The target is a HicB-family protein from Acidaminococcaceae, annotated as a predicted nuclease of the RNase H fold; this sequence may be just one domain of it.

Target sequence: MKDINFYMNLDYPYEITPEEDSGYHAEIPLLPGCIAHGETEEEALQYLNVAKCEWISGMLERHIPIPQPPYKVISVSHNWKRTGR

The binder is a nanobody, and both chains are numbered sequentially, without antibody conventions.

Starting nanobody: QVQLQESGGGLVQTGGSLRLSCKASGRTFSTYAYAWSRQAPGKQREFVASIFRITGFKYYSGSVKGRFTVSRDNAKETVYLQMNDLKPEDSAVYYCAAYDGGAVIGRPEYYKYWGRGTQVTVSS

Predicted complex (target, then binder):
């Protein structure tokens, strides 16, 4: 059975970009609406992880299928815009 | 669809406290996450605080952190904002907001449903 811990341990790609005024926007594109703001990149990622837990818990509660990230792997990352897994 | 009604605003002296309430009606209270925002005359609406539906995580803007506390009471279908150590800069219309279908921290433009607001005025 796939529970919250299963999904929280998956490496979802994320994007982090600076905001024009201050702070950072972070999101997980595979989880639409999983979004956070922080005053530093580290804070934005910490809050993104909190948002991820809430997002996934909501889908599990409603028995809605949760997208999984692609299995492979590295190297790929690839693009400049500060993506990670 | 949910309807939101704020109450508890008023006039208070600097250093005082107020507790705002947001009563939800229409849809089941427990299906939404809630937030508070505020708007002073001539300024853009600013995020104040939010509380997640499932995890119960609370998030605050830097300007209110340590002074304000958000909470929810599912039995009363009500969200609260306890405001302590109030300052003149806290004077604004306070709005309750709700959203479904996501998990958003710190981004008020994602909220779908809004109340009419309640005025808070902090005197020097």
């Amino acid at each position: 059975m796939k529970d919250i811990n299963f999904y929280m341990n998956l490496d979802y790609p994320y994007e982090i970009t600076p905001e024009e005024d201050s702070g950072y926007h972070a999101e997980i594109p595979l989880l639409p609406g999983c979004i956070a703001h922080g005053e530093t990149e580290e804070e934005a990622l910490q809050y993104l992880n909190v948002a991820k837990c809430e997002w996934i818990s909501g889908m599990l509660e409603r028995h809605i299928p949760i997208p999984q990230p692609p299995y492979k792997v590295i190297s790929v990352s690839h693009n400049w815009k500060r993506t990670g897994r | 669809q949910v309807q939101l009604q704020e109450s508890g605003g008023g006039l208070v002296q600097t250093g005082g406290s107020l507790r705002l309430s947001c009563k939800a009606s229409g849809r089941t209270f427990s299906t939404y996450a809630y937030a508070w925002s505020r708007q002073a005359p001539g300024k853009q609406r600013e995020f104040v605080a939010s509380i997640f539906r499932i995890t119960g995580f609370k998030y605050y803007s830097g300007s209110v952190k340590g002074r304000f506390t958000v909470s929810r009471d599912n039995a009363k279908e009500t969200v609260y904002l306890q405001m302590n150590d109030l300052k003149p800069e806290d004077s604004a219309v306070y709005y309750c907001a709700a959203y479904d279908g996501g998990a958003v921290i710190g981004r008020p433009e994602y909220y779908k449903y809004w109340g009419r607001g309640t005025q808070v005025t902090v005197s020097s």

The site pairs a helical face of the target, from Tyr47 to Arg62, with a neighboring strand, Cys34 to His37. At the start, the binder's CDR2 loop lies against the helix, while CDR3 forms backbone hydrogen bonds along the strand. All structures here are computed, as is every verdict on whether a change strengthens, weakens or maintains binding; nothing is measured.

The first trial puts isoleucine in place of the binder's Gly106, which only grazes the target's His37. The variant scores below the starting design. Ile106 packs against the target's His37 and Tyr47, but the binder's Ala103 loses its backbone hydrogen bonds to the target's Gly33 and Ile35. A branched side chain probably disturbs the loop shape that glycine allows.

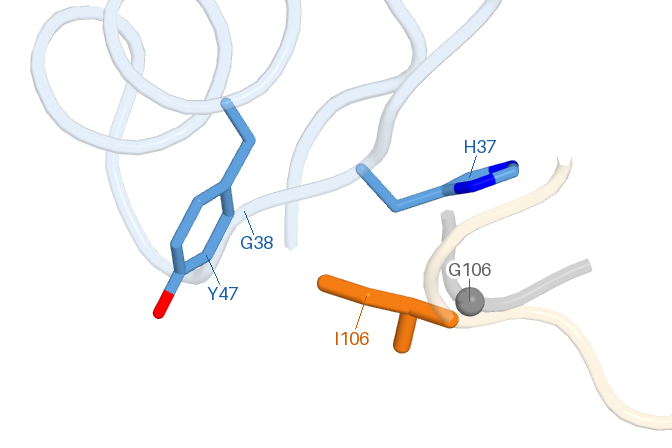
Isoleucine in place of Gly106 near the target's His37 and Tyr47, with the old side chain gray, the new one orange and target residues blue. The close-ups each come from a single predicted structure, whose polar contacts are dashed; the text follows the consensus of the predictions, so the two can differ.

Next come serine in place of Ala103 and phenylalanine in place of Ile105. Both old residues bond through their backbones along the target's strand and pack on its helix. Predicted affinity decreases. Ser103 retains only packing on the target's Ala51, and Phe105 rests on its Ile35 and Ala36. The missing backbone bonds are a likely cause, though either change could be responsible.

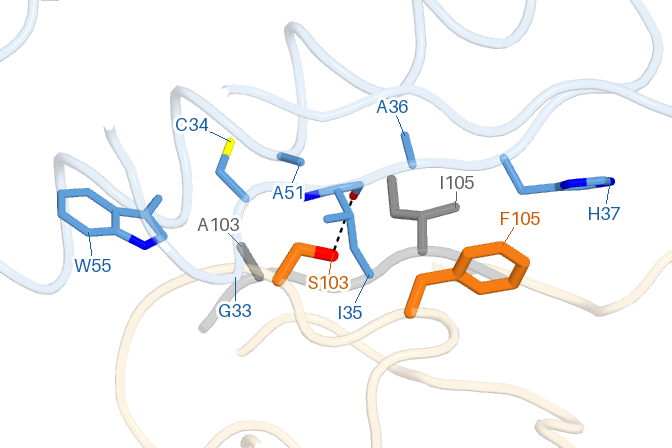
Serine at 103 and phenylalanine at 105, with the target's Ile35, Ala36, His37 and Ala51.

In CDR2, tyrosine is tried in place of Thr55, which packs on the target's Cys53 and Glu54 and hydrogen-bonds to that glutamate through both backbone and side chain. The change is predicted to be strongly deleterious. No reliable bound arrangement emerges, but the large ring plausibly cannot put its hydroxyl where threonine does.

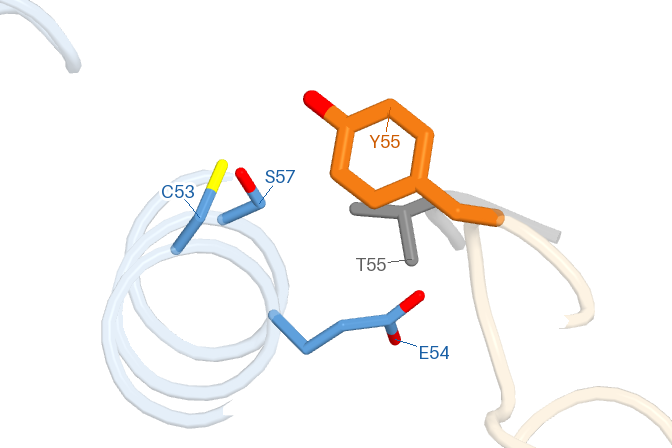
Tyrosine in place of Thr55, beside the target's Cys53, Glu54 and Ser57.

Another trial combines arginine in place of Gly102, which brushes the target's Gly33 and Trp55, with glycine in place of Ala103, which packs on the target's Ala51, Glu54 and Trp55. The pair is computed to be unfavorable. Arg102 reaches the tryptophan, while Gly103 keeps only a backbone bond to the target's Ile35. Alanine's methyl group may be filling a small hollow that glycine leaves empty.

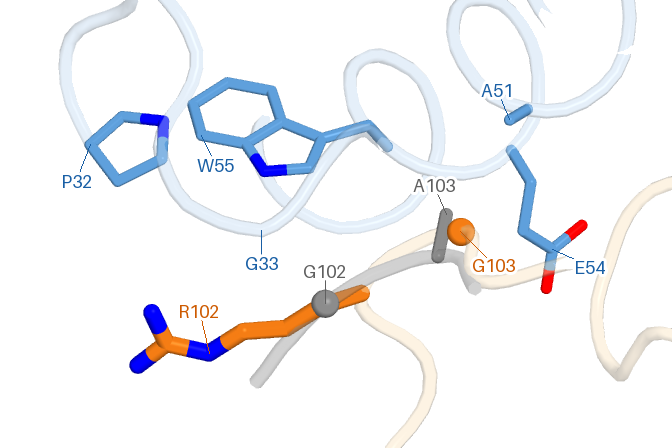
Arginine at 102 and glycine at 103, near the target's Gly33, Ala51 and Trp55.

Aspartate then goes in place of Thr55, the hydrogen-bond partner of the target's Glu54. This scores far below the current lead, still the starting design. The model cannot place the binder with confidence. Aspartate is about the right size, but it offers no side-chain hydrogen-bond donor and would probably repel the glutamate.

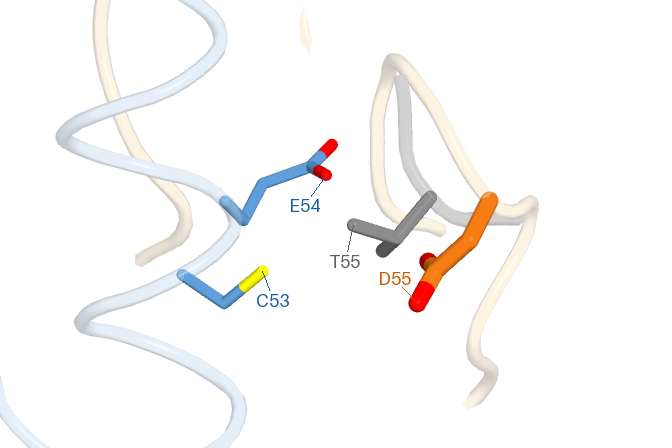
Aspartate in place of Thr55, next to the target's Cys53 and Glu54.

Leucine is tested in place of the binder's Ile54, which lies on the target's Glu54, Ser57 and Gly58. Predicted affinity falls. Leu54 preserves the backbone bond to the glutamate but packs only on the serine. The two side chains are isomers, so isoleucine's branch near the backbone seems to fit this shallow surface better.

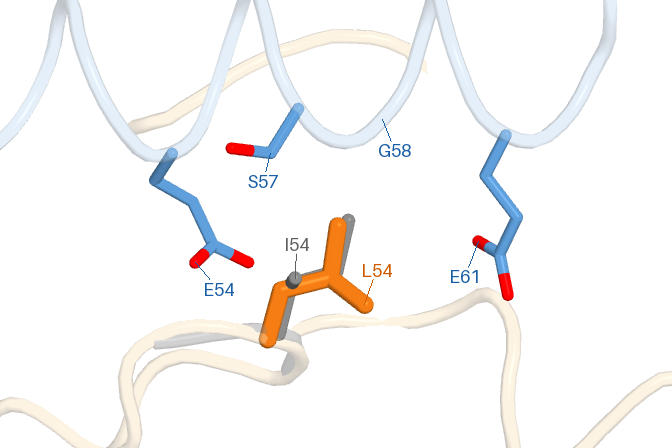
Leucine in place of Ile54, with the target's Glu54, Ser57 and Gly58.

The following trial pairs asparagine in place of Thr55, at the target's Glu54, with methionine in place of Ala103, between the target's strand and helix. The result is computed to be highly unfavorable. No dependable pose is found, so the effects cannot be separated. Asparagine lacks threonine's branched shape, and methionine may be too long for the space.

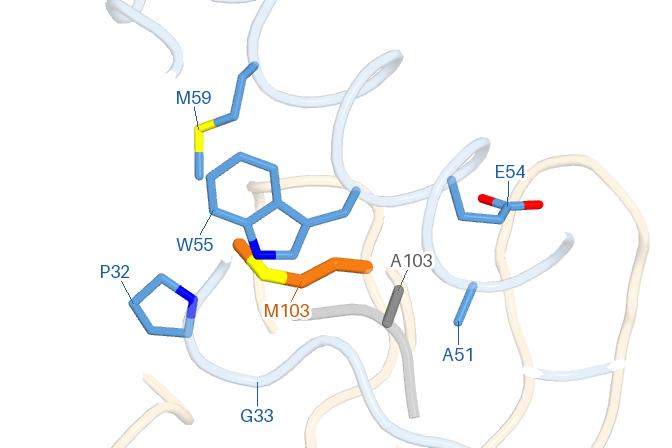
Methionine in place of Ala103, among the target's Gly33, Ala51, Glu54 and Trp55.

Now phenylalanine goes in place of Tyr32, a CDR1 residue with no stable target contact, and isoleucine in place of Val104, which skims the target's Gly33 and Ile35. Predicted affinity increases sharply, and this design becomes the current lead. Phe32 packs on the target's Trp55 and Arg62, and Ile104 on its Ile35. Shedding the hydroxyl may make the ring easier to bury, while isoleucine adds nonpolar reach; the two share the credit.

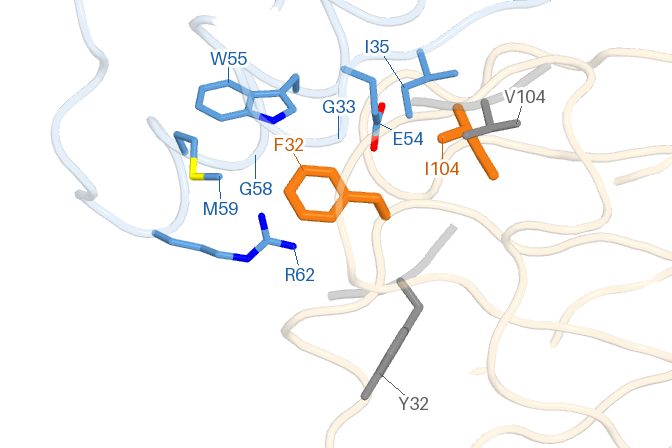
Phenylalanine at 32 and isoleucine at 104 with the target's Ile35, Trp55 and Arg62, the old binder overlaid on the new pose.

On this background, threonine is tried in place of Ile105, which pairs with the backbone of the target's Ile35 and His37 and packs on its Tyr47 and Val50. The variant scores well below the current lead. Thr105 hydrogen-bonds to the histidine, but the pose shifts: the binder's Ile104 takes over the strand pairing, and its Phe52 leaves the target's Val50 and Ala51. Threonine is probably too small and polar for the hydrophobic spot that position 105 occupies in this lead.

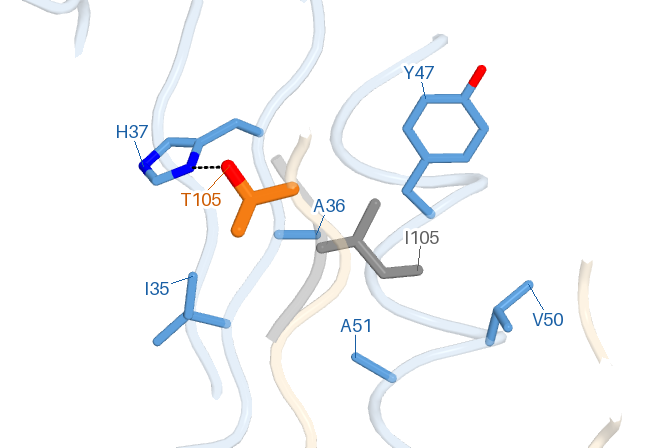
Threonine in place of Ile105, with the target's His37, Tyr47 and Val50.

The next changes are threonine in place of Tyr99, which has no lasting target contact, and alanine in place of Gly102, lightly touching the target's Pro32, Gly33 and Trp55. Together they are predicted to be beneficial, and both are carried forward. Thr99 stays off the target, though it could act indirectly. Ala102 takes over Ala103's backbone bonds to the target's Gly33 and Ile35 and packs on its Glu54 and Trp55. The binder's Ile104 joins the strand pairing, and Phe32 extends onto the target's Gly58 and Met59. CDR3 appears to have slipped by one residue, perhaps letting CDR1 settle closer.

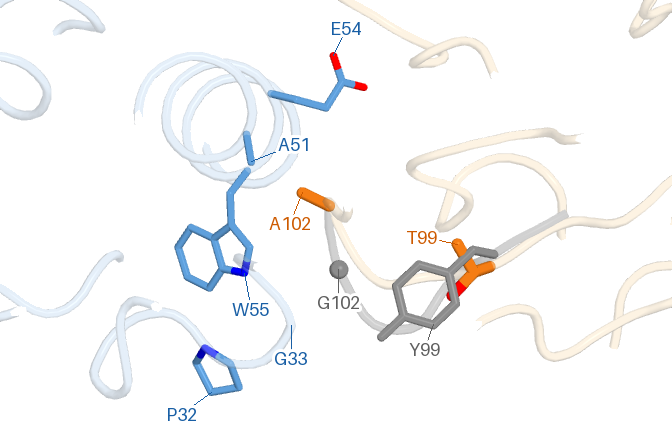
Alanine at 102 and threonine at 99, shown with the target's Gly33, Glu54 and Trp55.

Glutamate in place of Gly101 is then combined with isoleucine in place of Ala103. Both old residues graze the target's Gly33, and the alanine also its Ile35. Predicted affinity drops steeply. Glu101 finds no steady partner, Ile103 packs on the target's Trp55, and the binder's Phe32 loses the target's Gly58 and Met59. The added bulk may crowd that ring out.

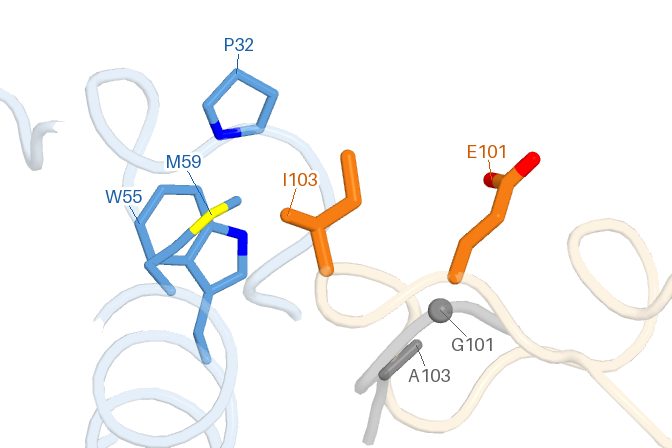
Glutamate at 101 and isoleucine at 103 with the target's Pro32, Trp55 and Met59, the old binder superimposed on the new pose.

Threonine in place of Ile105 is tried again, with the isoleucine now resting on the target's Ile35 and Ala36. It scores above the current lead and is kept. Thr105 packs on the target's Ile35 and His37 and hydrogen-bonds to the histidine, which the binder's Arg107 and Tyr110 now also contact. The slipped loop probably explains the reversal: with Ile104 handling the hydrophobic packing, position 105 is free to be polar. A change is worth retesting once its surroundings move.

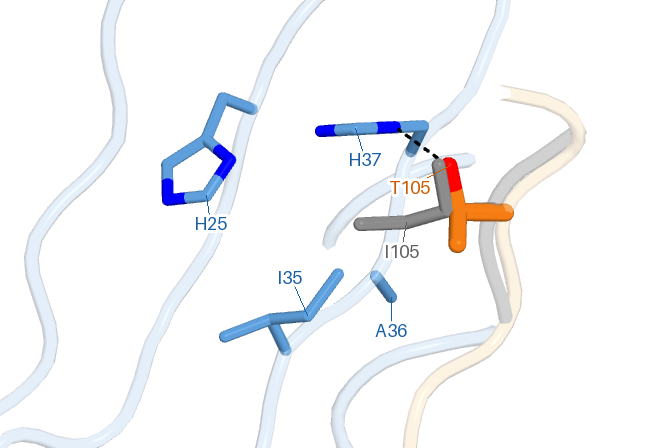
Threonine in place of Ile105, by the target's Ile35, Ala36 and His37.

Lysine goes in place of the binder's Phe52, which covers the target's Val50, Ala51 and Glu54. This is computed to be very unfavorable. Lys52 packs only on the glutamate, forming no salt bridge, and the binder's Phe32 and Ile54 lose some helix contacts. A flexible, charged chain seems a poor substitute for a ring on this largely nonpolar patch.

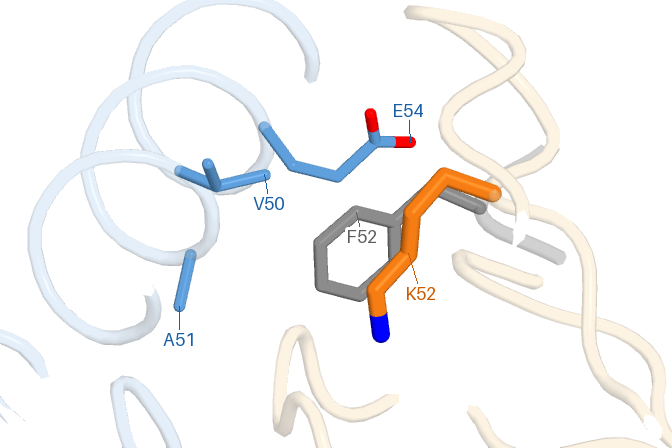
Lysine in place of Phe52, facing the target's Val50, Ala51 and Glu54.

Another pair is threonine in place of Phe29, whose backbone bonds to the target's Arg62, and arginine in place of Thr105, the partner of the target's His37. The design scores far below the current lead. Arg105 gains a salt bridge to the target's Glu39, but the histidine hydrogen bond disappears, and the binder's Thr29, Thr31 and Phe32 all loosen from the target's Arg62. The new charge pair apparently cannot repay those losses.

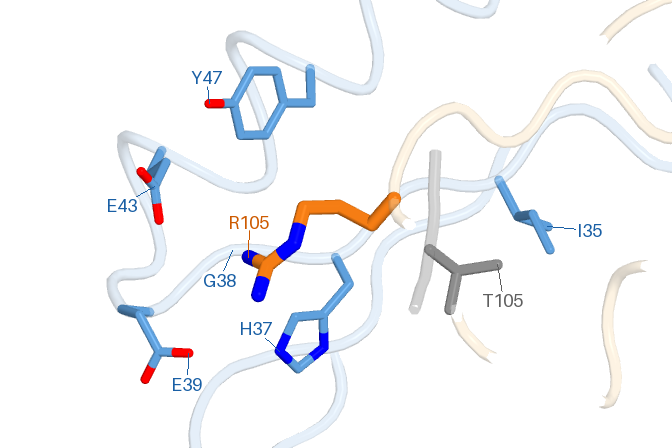
Arginine in place of Thr105, with the target's His37, Glu39 and Tyr47.

Arginine is next tested in place of Tyr110, which packs on the target's Ile35 and His37. The change is predicted to be deleterious. Arg110 keeps only the isoleucine contact, and the binder's Thr105 and Arg107 also lose the histidine. The tyrosine ring likely holds this small cluster together.

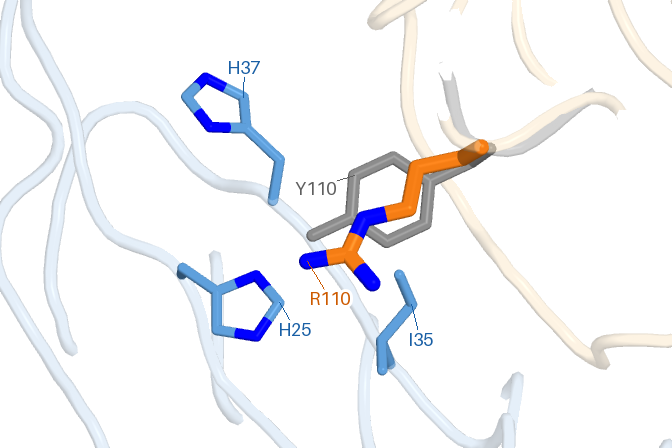
Arginine in place of Tyr110, near the target's His25, Ile35 and His37.

Proline in place of Ala103, which rests on the target's Ile35, comes with valine in place of Ile104, which pairs with the target's strand and packs on its Ala36, Tyr47 and Val50. Predicted affinity decreases greatly. The pose moves, leaving Pro103 on the target's Glu54 and Val104 on its Ile35, without position 104's backbone bonds. Proline may distort the loop, and valine may fall short of the helix.

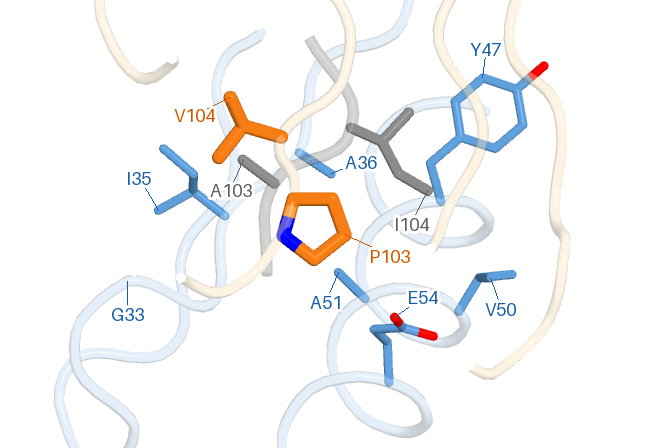
Proline at 103 and valine at 104, with the target's Ile35, Tyr47, Val50 and Glu54.

A further trial puts arginine in place of Phe32, which spans the target's Glu54, Trp55, Gly58, Met59 and Arg62, and leucine in place of Ala102, bonded to the target's Gly33 and Ile35. The combination is computed to be strongly unfavorable. Arg32 loses the packing and sits near the target's Arg62, where repulsion is likely. Leu102 still packs on the helix but drops the bond to the target's Gly33, perhaps through crowding.

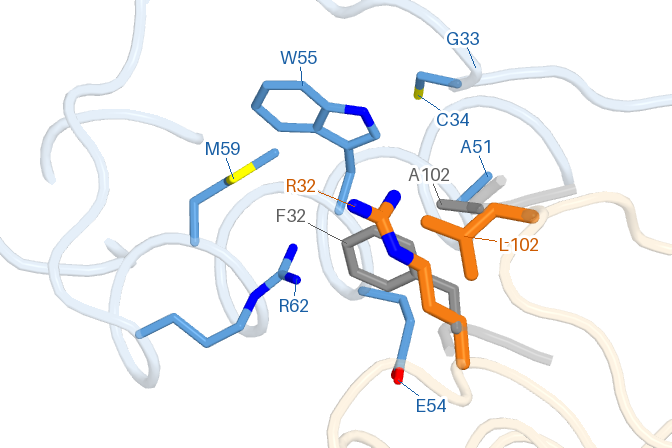
Arginine at 32 and leucine at 102, with the target's Gly33, Trp55, Met59 and Arg62.

Leucine in place of Phe32, the ring on the target's Trp55 and Met59, is paired with tryptophan in place of Phe52, the ring on its Val50 and Ala51. The variant scores much lower than the current lead. Leu32 makes no consistent contact, Trp52 packs only on the target's Glu54, and CDR1's backbone bonds to the target's Arg62 vanish. Both replacements are hydrophobic, which suggests that shape matters at one or both positions.

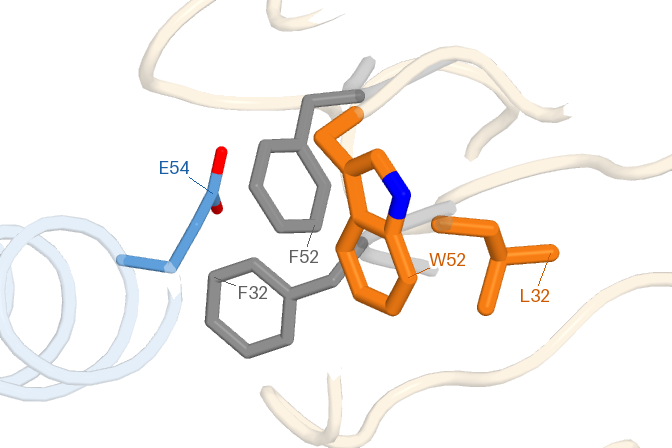
Leucine at 32 and tryptophan at 52 with the target's Glu54, the old binder laid over the new pose.

Proline is tried in place of Ile104, whose backbone bonds to the target's Ile35 and His37 while its side chain meets the helix. This is predicted to be severely deleterious. Pro104 only skims the target, and the binder's Phe32 loses the target's Glu54 and Trp55. Proline has no backbone NH to donate, which probably breaks the strand pairing.

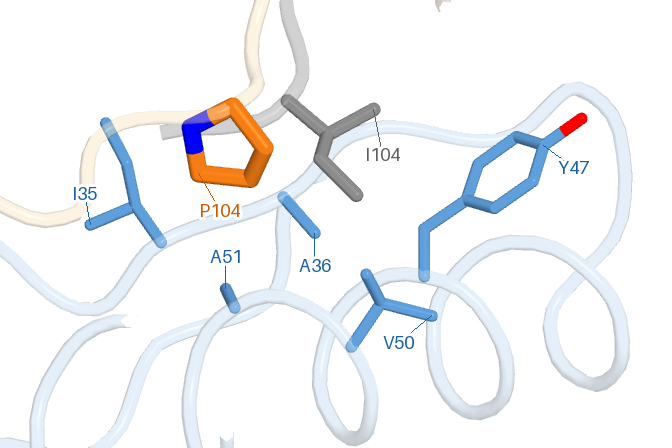
Proline in place of Ile104, among the target's Ile35, Ala36, Tyr47 and Val50.

The best design overall carries Phe32, Thr99, Ala102, Ile104 and Thr105. It scores far above the starting nanobody, and its interface is predicted with confidence.

Final nanobody: QVQLQESGGGLVQTGGSLRLSCKASGRTFSTFAYAWSRQAPGKQREFVASIFRITGFKYYSGSVKGRFTVSRDNAKETVYLQMNDLKPEDSAVYYCAATDGAAITGRPEYYKYWGRGTQVTVSS

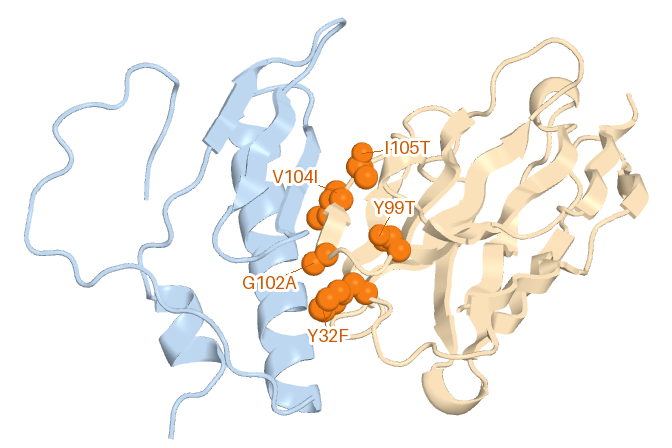
The whole final complex, with the target pale blue, the binder pale orange and the side chains that differ from the start as orange spheres.

The predictions favor a binder that pairs with the target's strand while covering its helix with closely fitted side chains. In CDR3, that means a small alanine at 102 and a hydrophobic isoleucine at 104, bonding through their backbones to the target's Gly33, Ile35 and His37. With the loop in that register, threonine at 105 and tyrosine at 110 suit the target's His37, and the binder's Arg107 bridges to the target's Glu19.

On the helix, they favor phenylalanine at binder position 32 against the target's Trp55 and Met59, and at 52 over its Val50 and Ala51. Branched Ile54 and hydroxyl-bearing Thr55 of the binder surround the target's Glu54, its Phe57 and Tyr59 cover the target's Tyr47, and the CDR1 backbone holds the target's Arg62.

The computed results argue against tyrosine or aspartate at 55, charge in place of the interface rings, proline in the paired stretch of CDR3, and bulk at its small residues, although several of these were tested only in pairs. A new contact or salt bridge tends not to raise predicted affinity when it costs backbone pairing or established packing.